Researcher: What surface does this nanobody cover on its target, a bacterial MaoC-like domain-containing protein?

Modeller: A largely helical patch with a neighbouring strand, mixing hydrophobic and charged side chains. Every structure and binding effect here is computed, not measured.

Researcher: The target sequence is: MPPTHISIDRSLTQAEFDLFARLSGDDNPIHVDPDFSSRTRFGRTVAHGLFLCSILRGLAGQVRPGSRQVSKDVRFPAPTYTGEMMRFSAELVEEADGVAQVAVKAERVADGVVTCEGMFEMGAAA

The starting binder is: QVQLQESGGGLVQAGGSLRLSCAASGSLYDYVALGWYRQAPGKQRELVAAILSDGTIRYANSVKGRFTISRDNAANTVYLQMNSLKPEDTAVYYCNVVKLGELLKFEEYWGQGTQVTVSS

Predicted starting complex, target first:
């Protein structure tokens, strides 16, 4: 039976940021160039917001297997860095008319800082 | 885990058309990106077209207006319609799928490639 709440802890790597830059076409140096990023207010490379959404969509698919994402409404209150343990979570909040509302969040384990949060709508696969 | 098989390549005169297909042996519902890359002799593999999980479609500048990427979810198949082919389109074309596994780590899959040769 699929869970109504799922959480996975993992750290992200620069190789993953680089791969997502290739996939998305967003190769802004703040994501892929540690030397450039060391001179920004962040001090390090930061994850693409859409990369975090892709991870969270993968979790939402475990809550609702075989589903597709119909919409998302998310915000990014803080940057996500490599090497820090992150908690990614998805929770079924409501389901009506064939659409599941899934609350999603990414937070830094060490201090609880939220780096991504919002709501995904998950529907039947086309 | 996912196996990809390209088909539809071949020899065609400049100005002609080909349609490439990529059949996947597993579900593509949880993909991050689906795409086509190509590699000409002596060159690095380059993006041709991609579909991202949010529906965004990307094309290399050299193929915009001539190539169309699409997918058939029920058939787990990705297509590349190639029109107005030029000799510089000659390459081995590779299907590419990136998805997240159960541990939310990227799993990247490549097909074996299909040769496209465009004669002048």
């Amino acid at each position: 039976m699929p869970p109504t709440h799922i959480s996975i802890d993992r750290s992200l790597t620069q190789a993953e940021f680089d791969l997502f830059a290739r996939l998305s076409g967003d190769d802004n140096p703040i994501h892929v160039d540690p030397d450039f990023s060391s001179r920004t207010r962040f001090g390090r490379t930061v994850a693409h917001g859409l990369f975090l959404c892709s991870i969270l969509r993968g979790l939402a698919g475990q809550v609702r297997p075989g589903s597709r994402q119909v919409s998302k409404d998310v915000r990014f209150p803080a940057p996500t860095y490599t090497g820090e343990m992150m908690r990614f979570s998805a929770e079924l909040v409501e389901e009506a008319d064939g659409v599941a509302q899934v609350a999603v969040k990414a937070e830094r384990v060490a201090d609880g800082v939220v780096t991504c949060e919002g709501m995904f709508e998950m529907g039947a696969a086309a | 885990q996912v196996q990809l098989q390209e088909s539809g390549g071949g020899l065609v005169q400049a100005g002609g058309s080909l349609r490439l297909s990529c059949a996947a042996s597993g579900s593509l519902y949880d993909y991050v990106a689906l795409g086509w890359y190509r590699q000409a002799p002596g060159k690095q593999r380059e993006l041709v077209a991609a579909i991202l999980s949010d529906g965004t479609i990307r094309y290399a500048n050299s193929v915009k207006g001539r190539f169309t990427i699409s997918r058939d979810n029920a058939a787990n198949t990705v297509y590349l319609q190639m029109n107005s082919l030029k000799p510089e389109d000659t390459a081995v074309y590779y299907c590419n799928v990136v998805k997240l596994g159960e541990l939310l780590k990227f799993e990247e899959y490549w097909g074996q490639g299909t040769q496209v040769t465009v004669s002048s």

Numbering runs sequentially along each chain, not by an antibody scheme. The first design changes binder Arg58 to Gln and Lys105 to Ala. Arg58 hydrogen-bonds to the backbone of target Arg22 and Leu23; Lys105 rests against target Arg10. Is it predicted to be stickier?

Modeller: No, less sticky, so the start remains the running best. Both replacements only graze the target, and the lost hydrogen bonds and packing probably explain the drop.

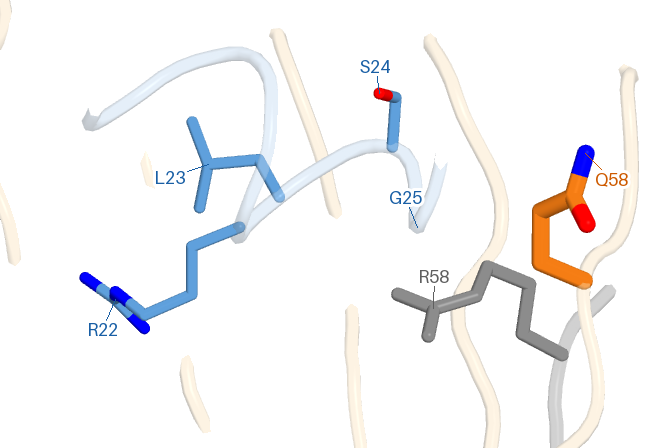
Arg58 to Gln near target Arg22 and Leu23, with the old side chain gray, the new orange and target residues blue. The close-ups each come from a single predicted structure, whose polar contacts are dashed; a bond that most other predictions lack is treated as absent in the text.

Researcher: Would Ser53 to Thr with Leu100 to Phe hurt the grip? Ser53 brushes target Ser54 and Arg57; Leu100 brushes target Ser54 and Ile55.

Modeller: No, predicted binding holds steady, and the start stays. Phe100 sits more snugly against those residues, to no evident benefit, while Thr53 remains peripheral.

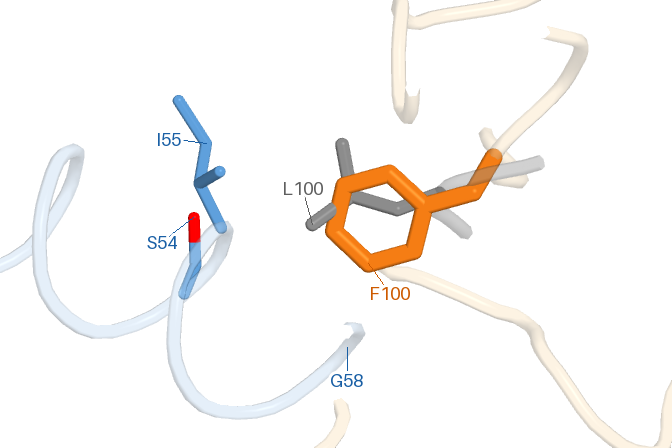
Leu100 to Phe near target Ser54 and Ile55.

Researcher: Take Leu104 to Tyr with Lys105 to Tyr, in CDR3. Leu104 nestles among target Ile8, Ile55, Gly58 and Leu59, and Lys105 meets Arg10. A stronger or weaker binder?

Modeller: Far stronger in the predictions, so it becomes the running best. Tyr104 keeps a backbone hydrogen bond to target Arg10, packs against Ile8 and Leu59, and hydrogen-bonds to Gln62. Tyr105 lies against Arg10. A ring with a polar tip may suit this hydrophobic patch's polar rim, though either mutation could be responsible.

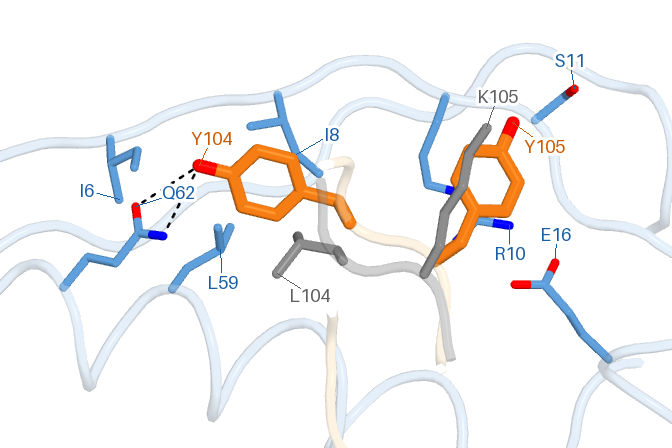
Leu104 to Tyr and Lys105 to Tyr near target Ile8, Arg10, Leu59 and Gln62.

Researcher: Would Val32 to Leu with Tyr105 to Lys bind less well? Val32 contacts target Phe20 and Ser54; Tyr105 contacts Arg10.

Modeller: Yes, much less well by prediction, so neither is kept. Leu32 additionally reaches target Leu23, but Lys105 hardly meets Arg10 and Tyr104 loses its Gln62 bond. The bulkier leucine may shift the loops.

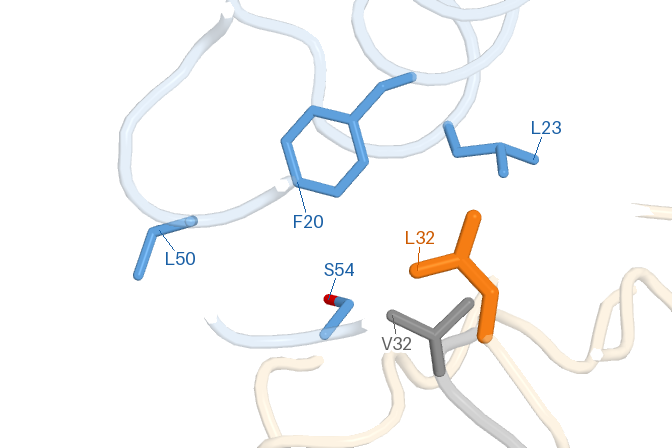
Val32 to Leu near target Phe20, Leu23 and Ser54.

Researcher: Does Tyr105 to Arg with Phe106 to Leu make it stickier? Tyr105 leans on target Arg10, and Phe106 on Phe20, Phe51, Ser54 and Ile55.

Modeller: Yes, it is predicted stickier, and both carry forward. Leu106 packs against target Glu16, Leu19 and Phe51, and its backbone hydrogen-bonds to Glu16. Arg105 stays against Arg10 despite their like charges. The smaller leucine may let the loop settle better.

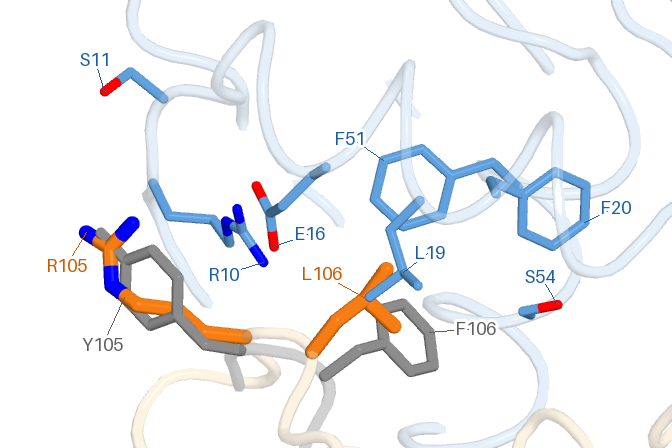
Phe106 to Leu and Tyr105 to Arg near target Arg10, Glu16, Leu19 and Phe51.

Researcher: Would Tyr29 to Phe with Leu106 to Ile hurt the grip? Tyr29 hydrogen-bonds to the backbone of target Gly66 and Ser67, and Leu106 to Glu16.

Modeller: Yes, modelled binding weakens greatly, so both are dropped. Those bonds vanish, although Phe29 gains a backbone bond to target Arg57. Ile106 keeps leucine's packing partners, but branching near the backbone may distort the loop.

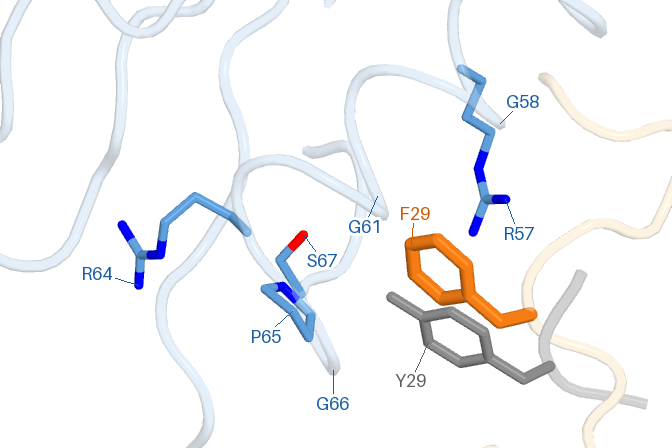
Tyr29 to Phe near target Arg57, Gly66 and Ser67.

Researcher: Stronger or weaker with Val32 to Ser and Val98 to Met? Val32 touches target Phe20 and Ser54; Val98 touches Leu19 and Leu23.

Modeller: Far weaker, as computed, so the running best stands. Ser32 hydrogen-bonds to target Ser54 but leaves Phe20, which Met98 now reaches. Binder Ala33 loses target Leu23. The compact valines probably fit this hydrophobic face better.

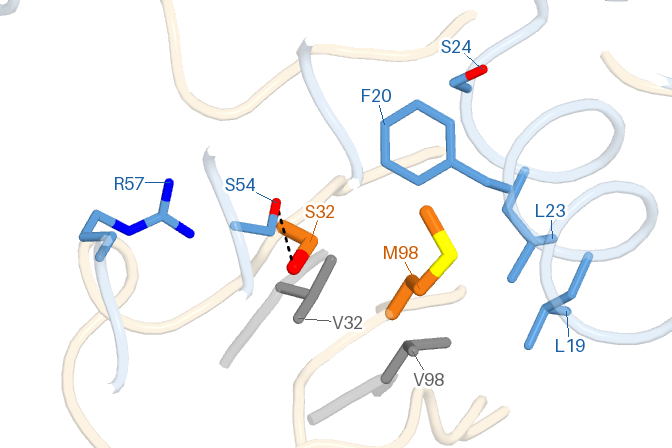
Val98 to Met and Val32 to Ser near target Leu19, Phe20, Leu23 and Ser54.

Researcher: Would Tyr29 to Ser with Ser53 to Asp bind less well? Tyr29 bonds to the target's Gly66 and Ser67 backbone; Ser53 lies against Arg57.

Modeller: No, it is expected to bind better, and becomes the running best. Ser29 makes no lasting contact, while Asp53 forms a salt bridge with target Arg57 and a hydrogen bond to Ser54. That charge pairing plausibly drives the gain, though the mutations come together.

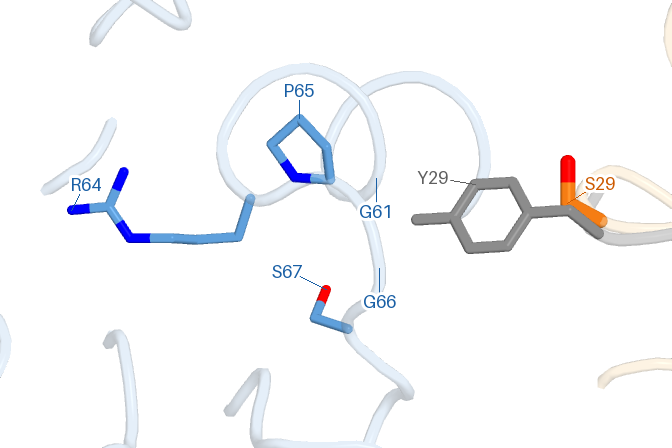
Tyr29 to Ser near target Gly66 and Ser67.

Researcher: Does Val98 to Tyr with Leu106 to Phe make it stickier? Val98 covers target Leu19 and Leu23; Leu106 meets Glu16, Leu19 and Phe51.

Modeller: No, the prediction is much less sticky, so neither stays. Both rings find hydrophobic partners, but the backbone bond to Glu16 goes, as does binder Tyr37's bond to target Arg22. Crowding is a likely cause.

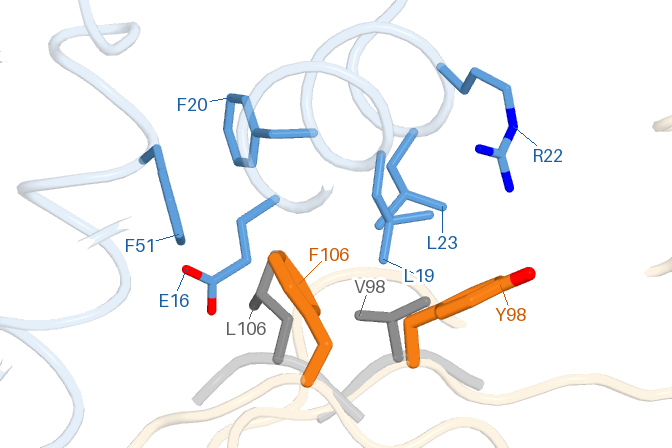
Leu106 to Phe and Val98 to Tyr near target Glu16, Leu19 and Leu23.

Researcher: Would Asp53 to Glu with Tyr104 to Arg hurt the grip? Asp53 pairs with target Arg57; Tyr104 sits against Ile8, Gly58 and Leu59.

Modeller: Yes, predicted binding weakens, and both are discarded. Glu53 preserves the salt bridge, and Arg104 packs against target Ile8, Ile55 and Leu59. A charge may be unwelcome among those hydrophobic residues.

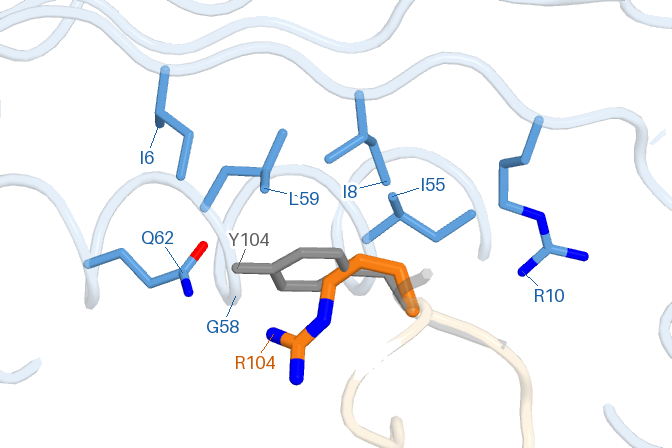
Tyr104 to Arg near target Ile8, Ile55 and Leu59.

Researcher: Stronger or weaker with Arg58 to Asn and Leu106 to Phe? Arg58 bonds to the target's Arg22 and Leu23 backbone, and Leu106 to Glu16.

Modeller: Weaker in the model, so the running best holds. Asn58 retains those backbone bonds. Phe106 packs against target Leu19, Phe20 and Phe51 but again loses Glu16's bond, making it the likelier cause.

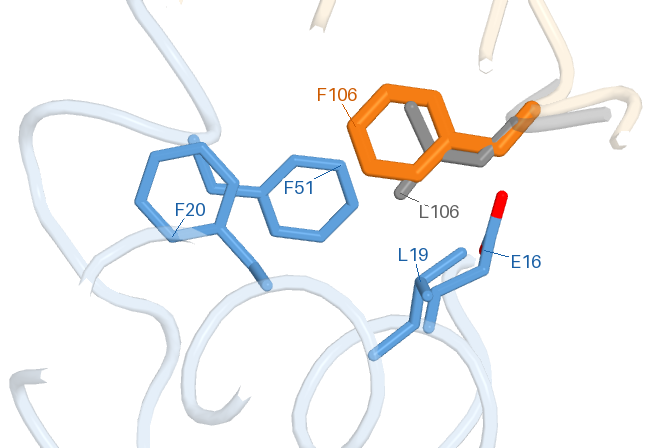
Leu106 to Phe near target Glu16, Leu19, Phe20 and Phe51.

Researcher: Would Asp53 to Pro with Tyr104 to Leu bind less well? Asp53 engages target Ser54 and Arg57; Tyr104 engages Ile8, Gly58 and Leu59.

Modeller: Yes, far less well by prediction, so neither is adopted. Pro53 meets target Phe20 and Leu50 and has a backbone bond to Arg57, but no salt bridge. Leu104 trades Gly58 for Ile55. Losing both charge and ring probably outweighs the new packing.

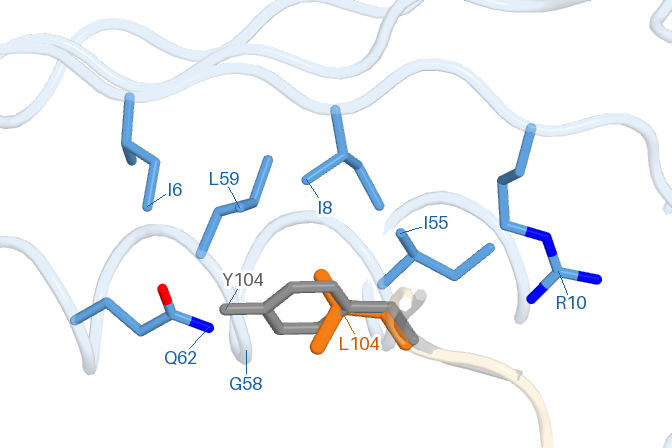
Tyr104 to Leu near target Ile8, Ile55, Gly58 and Leu59.

Researcher: Does Asp54 to Lys with Leu103 to Phe make it stickier? Binder Asp54 skims target Leu50 and Arg57; Leu103 skims Ile8 and Arg10.

Modeller: No, computed binding is weaker, and the running best stays. Phe103 remains marginal, while Lys54 comes near target Lys72, where it may be repelled.

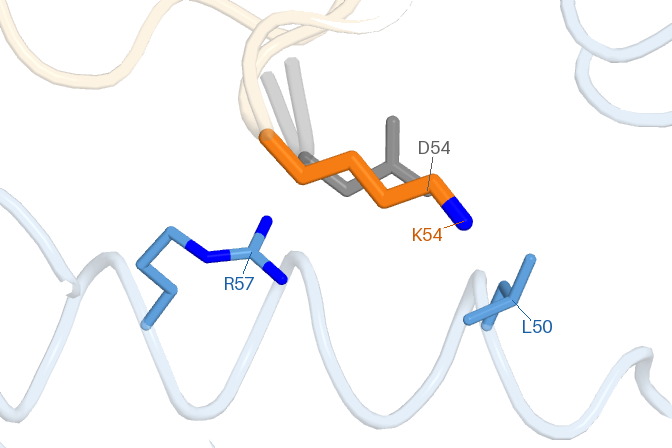
Asp54 to Lys near target Leu50 and Arg57.

Researcher: Would Leu52 to Val with Leu100 to Val hurt the grip? Leu52 rests on target Ser24, and Leu100 on Ile55.

Modeller: Yes, it is predicted to suffer badly, so both leucines stay. Val52 scarcely reaches the target, and Val100 swaps Ile55 for Ser54. The valines are probably too short.

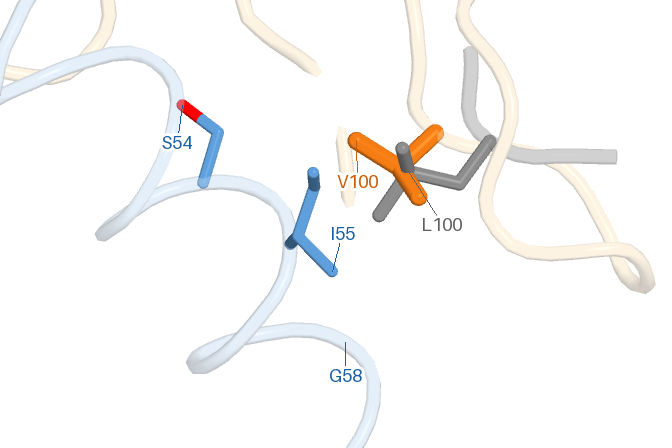
Leu100 to Val near target Ser54 and Ile55.

Researcher: Stronger or weaker with Tyr104 to Phe and Leu106 to Lys? Tyr104 contacts target Ile8, Gly58 and Leu59; Leu106 contacts Glu16, Leu19 and Phe51.

Modeller: Much weaker, as modelled, so neither is kept. Phe104 preserves the packing, but Lys106 leaves Glu16 and Leu19 and hydrogen-bonds to target Ser54. Placing a charge beside Phe51 is probably costly.

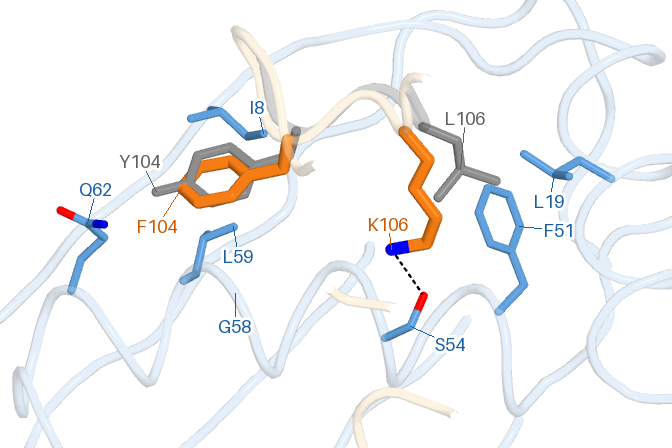
Tyr104 to Phe and Leu106 to Lys near target Ile8, Phe51, Ser54 and Leu59.

Researcher: Which design is best overall?

Modeller: The one carrying Ser29, Asp53, Tyr104, Arg105 and Leu106. It has a confidently modelled interface and is predicted to bind far better than the start.

Its sequence is: QVQLQESGGGLVQAGGSLRLSCAASGSLSDYVALGWYRQAPGKQRELVAAILDDGTIRYANSVKGRFTISRDNAANTVYLQMNSLKPEDTAVYYCNVVKLGELYRLEEYWGQGTQVTVSS

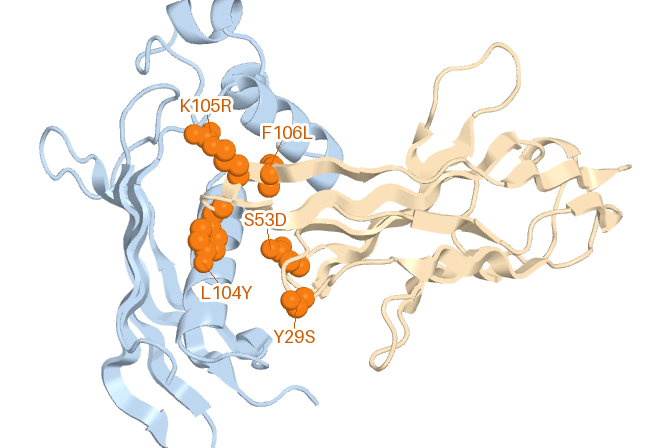
The final complex, with the target pale blue, the binder pale orange and side chains that differ from the start as orange spheres.

Researcher: So what does this target want from a binder?

Modeller: The predictions favor closely fitted hydrophobic side chains with polar anchors around them, though paired mutations leave individual credit uncertain. Binder Tyr104 covers target Ile8 and Leu59, and Leu106 fits against Leu19 and Phe51 while bonding to Glu16. Compact valines at 32 and 98 meet target Phe20 and Leu23, and positions 52 and 100 seem to need at least leucine's reach. Around them, Asp53 pairs with target Arg57, Tyr37 and Glu108 hold target Arg22, Arg58 bonds to the nearby backbone, and Arg105 lies against target Arg10.

The predictions disfavor extra bulk at binder positions 32, 98 and 106, positive charge at 54, 104 and 106, and giving up the acid at 53.